Tuning a nanobody against a bacterial serine protease

The target is a serine protease from Pseudomonadota, or possibly one domain of it: MPEHNTAPKWDVALAALAEDEYGKKQVPLKLNDFRRLATEYRIRFDDIMVTLFELVRHGHWRYLDRDGNPVDLPADTLDKLYVNRRLQEVDLQDFDGGWEPLTRAAAG

The starting binder is a nanobody: QLQLVESGGGLVQAGGSMRLSCAASRNIRRHFVGWHRQAPGKQRELVAKIVGERTDYADSVKGRFTISRDNTKNTVYLQMNSLKVEDTAVYYCAAFDFSSRREYWGQGTQVTVSS

Predicted complex (target, then binder):
């Protein structure tokens, strides 16, 4: 019989993967860390980064500038990075800081 | 195509222990793997998950259940200690492939905890 789907949503699964990487490195993750995860798990780079921006927007992760200061990213940050195309690495050149999880969100 | 087969279920007295195995037909070291359970009349719930080295548990089993992975055997385990009657359920192994976004499920194994 078909079962009702209880598998994790993409964002939950990806968040768990990113948190595993953060747990290993113990420092804010850089774009290159997400590139490595994308290659290792055969994930499109834009898929991982779009999800990461959504995690920040929903308060599960935060972005720090290159001086380590938290940056309050507007909710439409992702929308402003590209129009009518998939997000490319060049669109993220100015995001040279770090990304880290906040310790409170319950995963679904 | 990935196939998952659960084993290790059966009848156990309350307070007892049991270990479930989920054998995969190929490498699953890069998968998000979870153990789920479904008691009669209830919705299926995730009780334990592992990705990379990270493990997480539902509050109802935290401290009693341990998920682990042996990548040389393509197998994920669920060690269940201090079992309670309310742990009675069919236990399912599921693996999520990040690259294809596909999920694969086993057939389930029955765990019955008697008082």
């Amino acid at each position: 019989m078909p079962e009702h789907n209880t598998a994790p949503k993409w964002d939950v699964a990806l968040a768990a993967l990113a948190e595993d990487e953060y747990g290993k490195k113990q420092v804010p993750l850089k774009l290159n860390d997400f590139r490595r995860l994308a290659t290792e798990y055969r994930i499109r780079f834009d898929d991982i980064m779009v999800t990461l921006f959504e995690l920040v927007r929903h308060g599960h992760w935060r972005y720090l500038d290159r001086d380590g200061n938290p940056v309050d990213l507007p909710a439409d940050t992702l929308d402003k990075l590209y129009v009518n195309r998939r997000l490319q690495e060049v669109d993220l050149q100015d995001f040279d800081g770090g990304w880290e999880p906040l310790t409170r969100a319950a995963a679904g | 195509q990935l196939q998952l087969v659960e084993s290790g279920g059966g009848l156990v007295q309350a307070g007892g222990s049991m270990r479930l195995s989920c054998a995969a037909s190929r490498n699953i070291r890069r998968h998000f793997v979870g153990w789920h359970r479904q008691a009669p009349g209830k919705q299926r719930e995730l009780v334990a998950k592992i990705v990379g080295e990270r493990t997480d548990y539902a509050d109802s089993v935290k401290g009693r259940f341990t998920i682990s992975r042996d990548n040389t055997k393509n197998t994920v385990y669920l060690q269940m200690n201090s079992l309670k009657v309310e742990d009675t359920a069919v236990y399912y192994c599921a693996a999520f492939d990040f690259s294809s976004r596909r999920e694969y499920w086993g057939q389930g194994t029955q765990v019955t905890v008697s008082s």

The site is mostly helical. The target's Trp10, Ala13, Ala16, Leu17 and Tyr41 form a hydrophobic patch, bordered by acidic Glu19, Asp20, Glu40 and Asp47 and by loops around Pro8 and Arg42. Numbering runs sequentially along each chain and follows no antibody scheme.

All structures and binding changes here are computed, not measured. Each mutant alters the nanobody and is compared with the best version so far, the working design.

The first mutant combines p.Phe32Ile and p.Gly52Phe. Phe32 in CDR1 rests on the target's Pro8, Ala13 and Ala16, while Gly52 in CDR2 grazes its Asp20 and Tyr41. With both applied, predicted binding falls sharply. No reliable pose emerges, perhaps because a phenyl ring cannot fit where glycine sat.

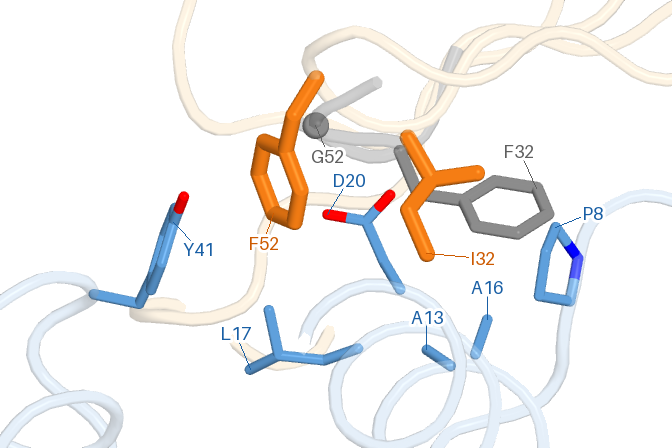
Mutations p.Phe32Ile and p.Gly52Phe, with old side chains gray, new ones orange, and target residues including Pro8, Ala13 and Tyr41 blue. Throughout, dashed lines are the polar contacts of just the one model drawn; the description keeps to bonds found in a majority of the models.

Next, p.Phe32Pro accompanies p.Phe96His, which replaces a CDR3 ring lying against the target's Trp10 and Ala13. The pair greatly weakens modelled binding and leaves the pose uncertain. Proline may distort the backbone, and histidine may be too polar for this patch.

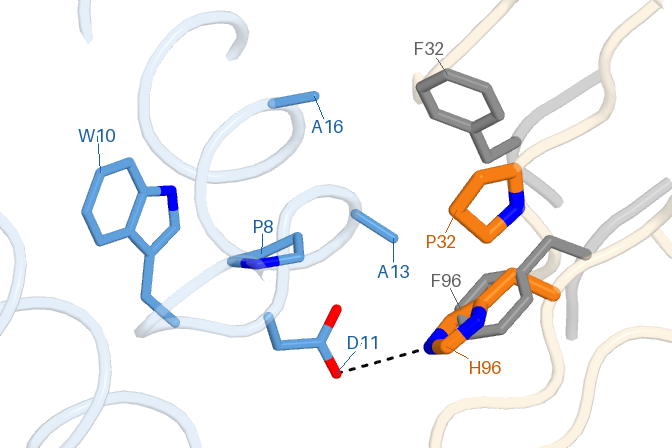
Mutations p.Phe32Pro and p.Phe96His near target Pro8, Trp10 and Ala13.

Mutations p.Glu53Leu and p.Ser99Arg come together. Glu53 in CDR2 touches the target's Lys24 and hydrogen-bonds through its backbone to Asp20, while Ser99 in CDR3 meets target Arg42. The predicted hold is far looser. The model cannot place this mutant, but losing an acid near lysine and adding arginine beside arginine could both be unfavorable.

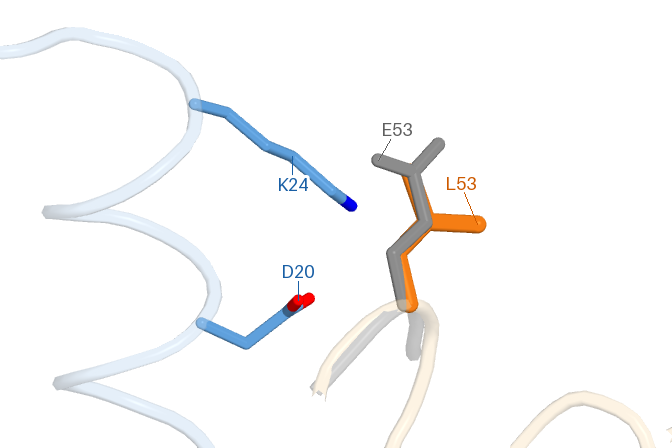
Mutation p.Glu53Leu, overlaid on the earlier pose, with target Asp20 and Lys24.

In CDR3, p.Phe96Val shrinks the ring on target Trp10 and Ala13, and p.Arg101Leu removes an arginine that leans on the same tryptophan and forms a salt bridge with target Asp47. The computed verdict is a large loss, with no dependable pose. Valine covers less surface and leucine cannot pair with an acid, so either could be responsible.

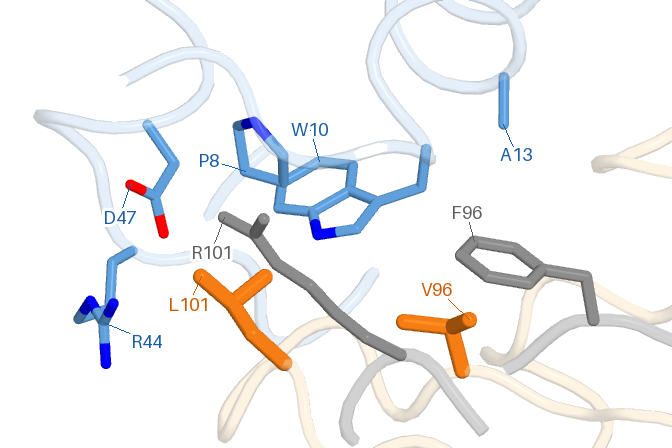
Mutations p.Phe96Val and p.Arg101Leu near target Trp10, Ala13 and Asp47.

Mutation p.Arg30Pro alters a CDR1 residue lying against target Glu40 and Tyr41, while p.Glu53Ser shortens the side chain beside target Lys24. This mutant is predicted to be a far worse binder. Its placement is unresolved, though proline could plausibly bend CDR1 out of shape.

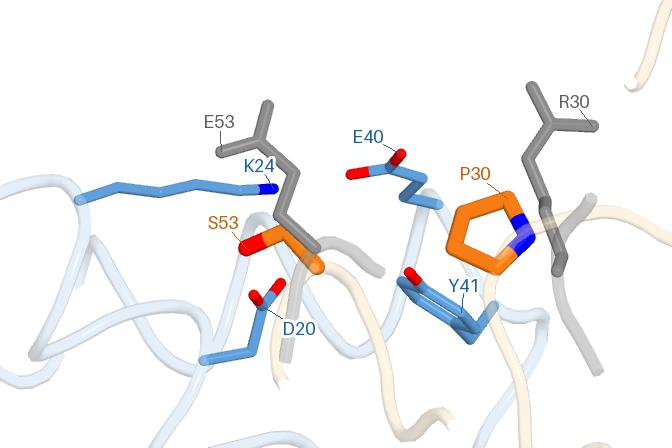
Mutations p.Arg30Pro and p.Glu53Ser, overlaid on the earlier pose, with target Lys24, Glu40 and Tyr41.

Mutation p.Phe98Arg comes alone. Phe98 in CDR3 nestles among the target's Trp10, Ala13, Leu17, Tyr41 and Ile43. The consequence is much weaker predicted binding, without a trustworthy pose. Burying a charge among those hydrophobic side chains is probably too costly.

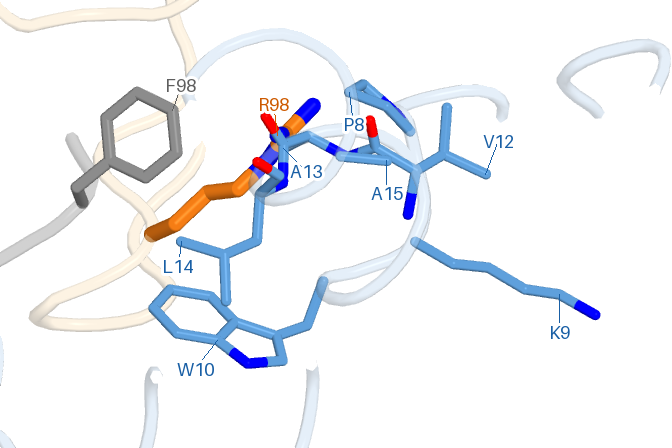
Mutation p.Phe98Arg, overlaid on the earlier pose, with target Trp10, Ala13 and Leu14.

Mutation p.Phe32Val replaces the ring on target Pro8, Ala13 and Ala16, and p.Lys49Glu reverses a CDR2 charge that just brushes target Val12. With these applied, predicted binding goes down. Val32 reaches only the target's Ala13 and Glu49 makes no lasting contact, so lost packing may contribute.

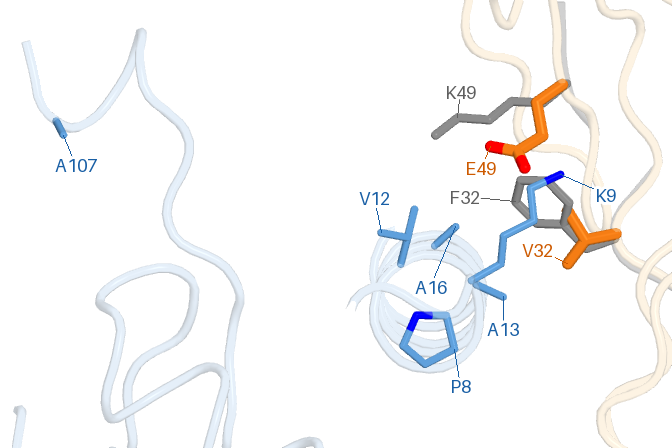
Mutations p.Phe32Val and p.Lys49Glu near target Pro8, Val12 and Ala13.

Next come p.Arg54Lys and p.Glu103Tyr. Arg54 in CDR2 forms a salt bridge with target Glu19 and hydrogen-bonds through its backbone to Asp20, while Glu103 in CDR3 touches target Ala7. The pair strengthens modelled binding, and both enter the working design. Lys54 preserves the arginine's contacts. Tyr103 covers the target's Ala7 and Pro8 and hydrogen-bonds to the proline's backbone. Aromatic rings stack well on proline, which may help, although neither mutation is tested alone.

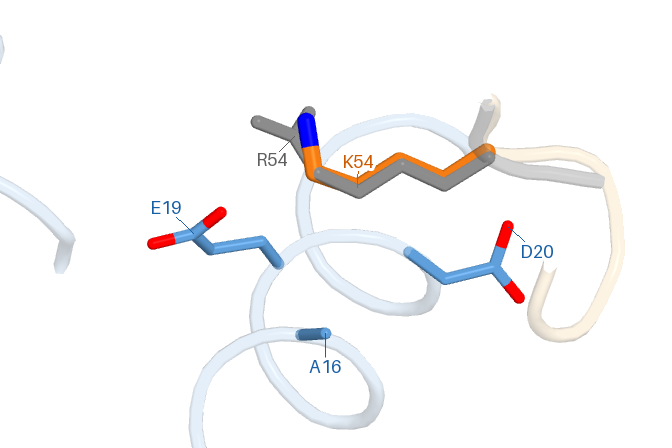
Mutation p.Arg54Lys beside target Ala16, Glu19 and Asp20.

Mutation p.Arg102Gln changes a CDR3 residue with no stable target contact. It leaves the predicted hold about as it was and is not kept. Gln102 finds no partner either. Elsewhere, the binder's Trp105 meets target Thr6 and its Tyr103 loses the hydrogen bond, which suggests that bond is dispensable or compensated for.

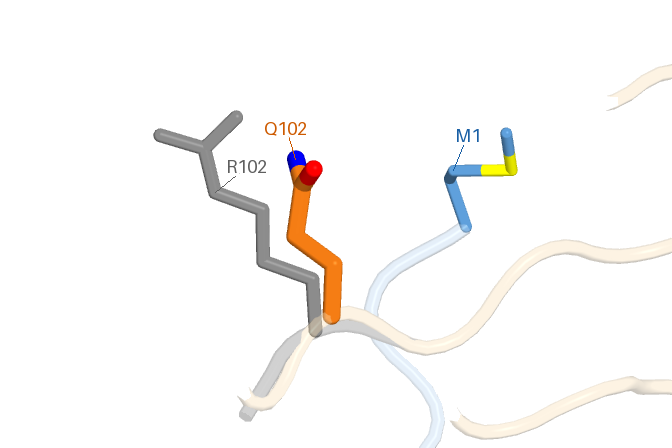
Mutation p.Arg102Gln with target Met1.

Mutation p.Val51Lys replaces a CDR2 valine seated on target Ala16 and Leu17, and p.Arg101Met replaces the partner of target Trp10 and Asp47. The computed verdict is a heavy loss. No convincing complex forms, plausibly because one mutation puts charge on a nonpolar surface while the other removes a salt bridge.

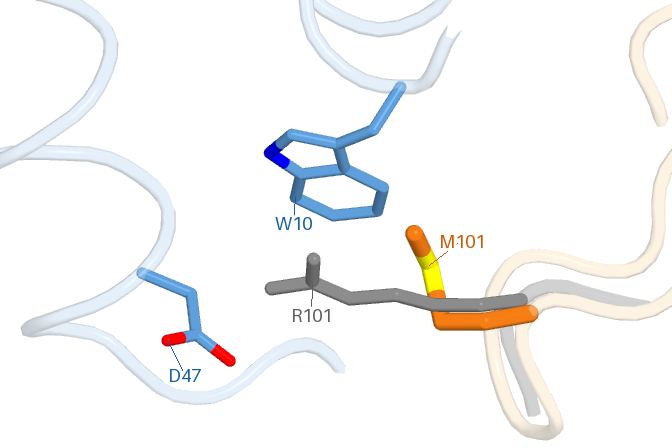
Mutation p.Arg101Met, overlaid on the earlier pose, with target Trp10 and Asp47.

Another mutant joins p.Arg30His and p.Asp97Glu. In the working design, Arg30 touches target Tyr41 and forms a salt bridge with Glu40, while Asp97 in CDR3 has no steady partner on the target. This is predicted to be a better binder, and both mutations are kept. His30 touches the same target residues, now hydrogen-bonding to Glu40, and the binder's Phe98 gains target Leu14. Glu97 still makes no lasting contact, so any effect it has is probably indirect.

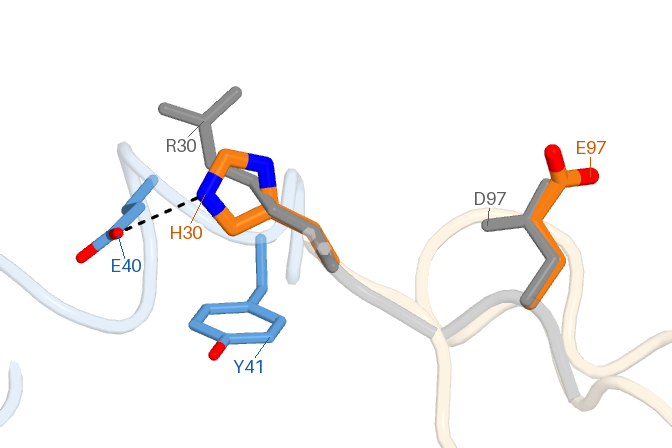
Mutations p.Arg30His and p.Asp97Glu with target Glu40 and Tyr41.

Mutation p.Phe32Leu returns to the ring on target Pro8, Ala13 and Ala16. The consequence is stronger predicted binding, and leucine joins the working design. It gives up Ala16 but, unlike valine, retains Pro8 as well as Ala13. The binder's Phe98 loses target Leu14, while the framework gains contacts: His36 meets target Ala7, and Leu46 touches target Pro8 and makes a backbone-to-backbone hydrogen bond with Asn5. A smaller side chain with enough reach may let this target loop settle closer.

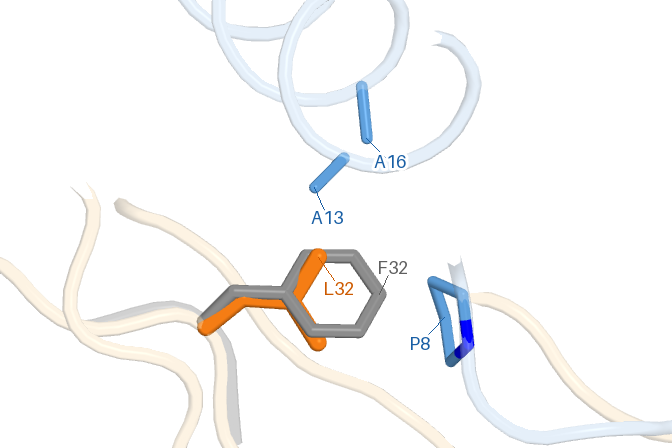
Mutation p.Phe32Leu beside target Pro8, Ala13 and Ala16.

Mutation p.Val51Ala trims the valine on target Ala16 and Leu17, and p.Tyr103Phe removes the hydroxyl from the ring on target Ala7 and Pro8. With both applied, predicted binding drops steeply. Ala51 loses target Leu17. Phe103 lies along target Thr6, Ala7 and Pro8 without the hydrogen bond, and the recent framework contacts vanish. Since that bond was lost harmlessly before, reduced packing may matter more.

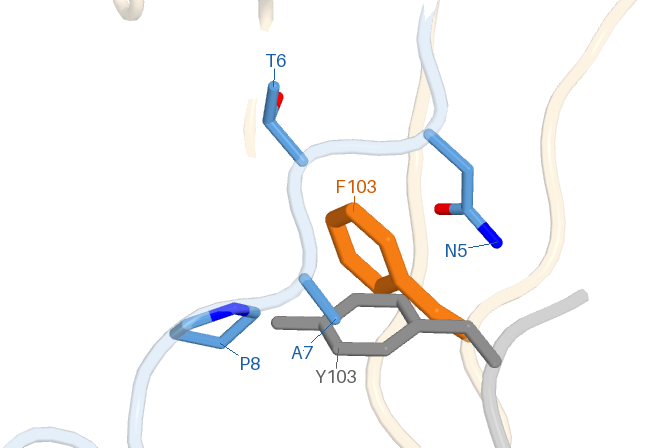
Mutation p.Tyr103Phe beside target Thr6, Ala7 and Pro8.

Mutations p.Leu32Val and p.Tyr103Val change two residues that both touch target Pro8. Together they weaken modelled binding. Val32 keeps only target Ala13, and Val103 only target Ala7. The recent framework contacts disappear again, and new packing by the binder's Phe96, Phe98 and Trp105 apparently cannot compensate. Valine seems too short for these positions.

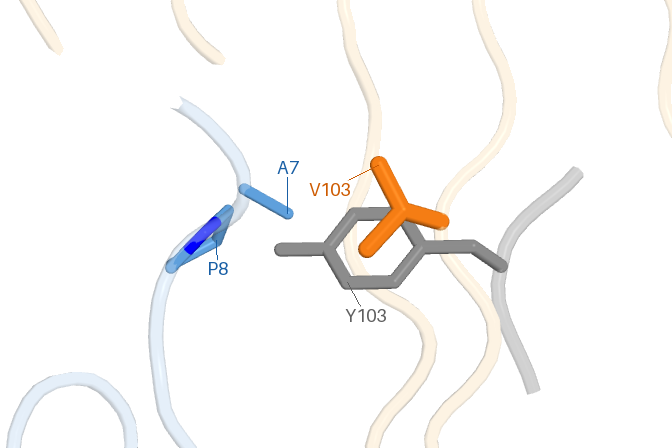
Mutation p.Tyr103Val beside target Ala7 and Pro8.

Mutation p.His30Arg restores the original residue where histidine meets target Glu40 and Tyr41. The predicted hold is about unchanged, so histidine stays. Arginine hydrogen-bonds to the target's Glu40 backbone and touches its Tyr41 and Arg42, where like charges may offset any benefit. The tie hints that histidine alone does not explain the earlier gain.

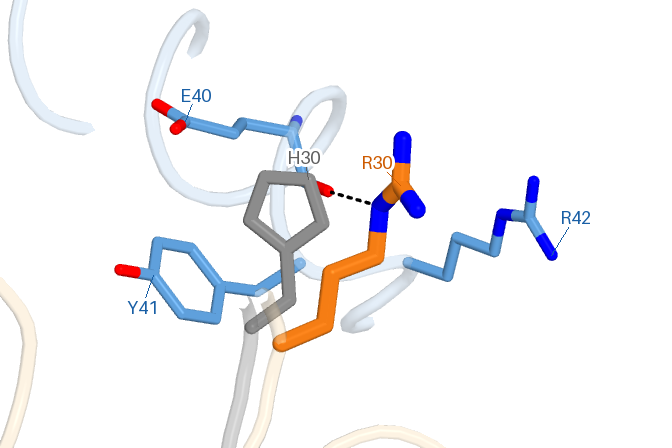
Mutation p.His30Arg beside target Glu40, Tyr41 and Arg42.

Mutation p.His30Ile replaces the hydrogen-bond partner of target Glu40, and p.Val51Phe enlarges the residue on target Ala16 and Leu17. This mutant is predicted to bind far worse, and its pose is uncertain. Isoleucine's side chain cannot hydrogen-bond, and phenylalanine may crowd the helix.

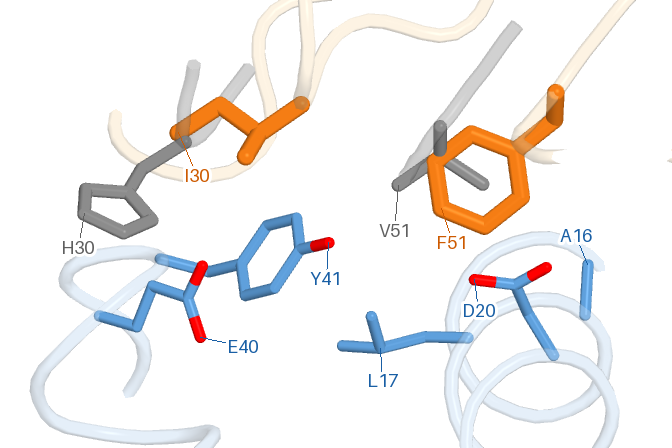
Mutations p.His30Ile and p.Val51Phe near target Ala16, Leu17, Glu40 and Tyr41.

The best design overall carries p.Arg30His, p.Phe32Leu, p.Arg54Lys, p.Asp97Glu and p.Glu103Tyr. It has a confidently modelled interface and is predicted to bind far better than the start: QLQLVESGGGLVQAGGSMRLSCAASRNIRHHLVGWHRQAPGKQRELVAKIVGEKTDYADSVKGRFTISRDNTKNTVYLQMNSLKVEDTAVYYCAAFEFSSRRYYWGQGTQVTVSS

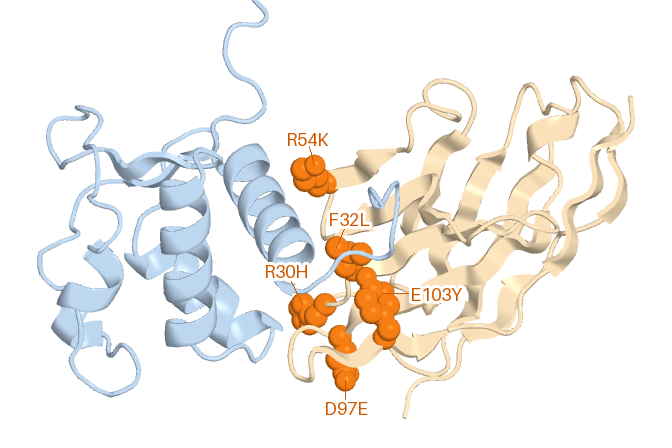
The final complex, with the target pale blue, the binder pale orange and the mutated side chains as orange spheres.

The predictions favor a hydrophobic center on the binder: Phe96 and Phe98 over the patch around target Ala13, and Val51 on target Ala16 and Leu17. For the target's Pro8 loop, they favor leucine at binder position 32 and tyrosine at 103, with the framework alongside. At the rim, they favor Lys54 facing target Glu19, Arg101 facing target Asp47, Glu53 near target Lys24, and histidine or arginine at 30 by target Glu40.

The clearest thing to avoid is arginine at binder position 98. Paired mutations, which are less conclusive, also argue against proline in CDR1, valine at 32 or 103, bulk at 52, arginine at 99, resizing or charging Val51, and giving up Phe96 or the Arg101 salt bridge.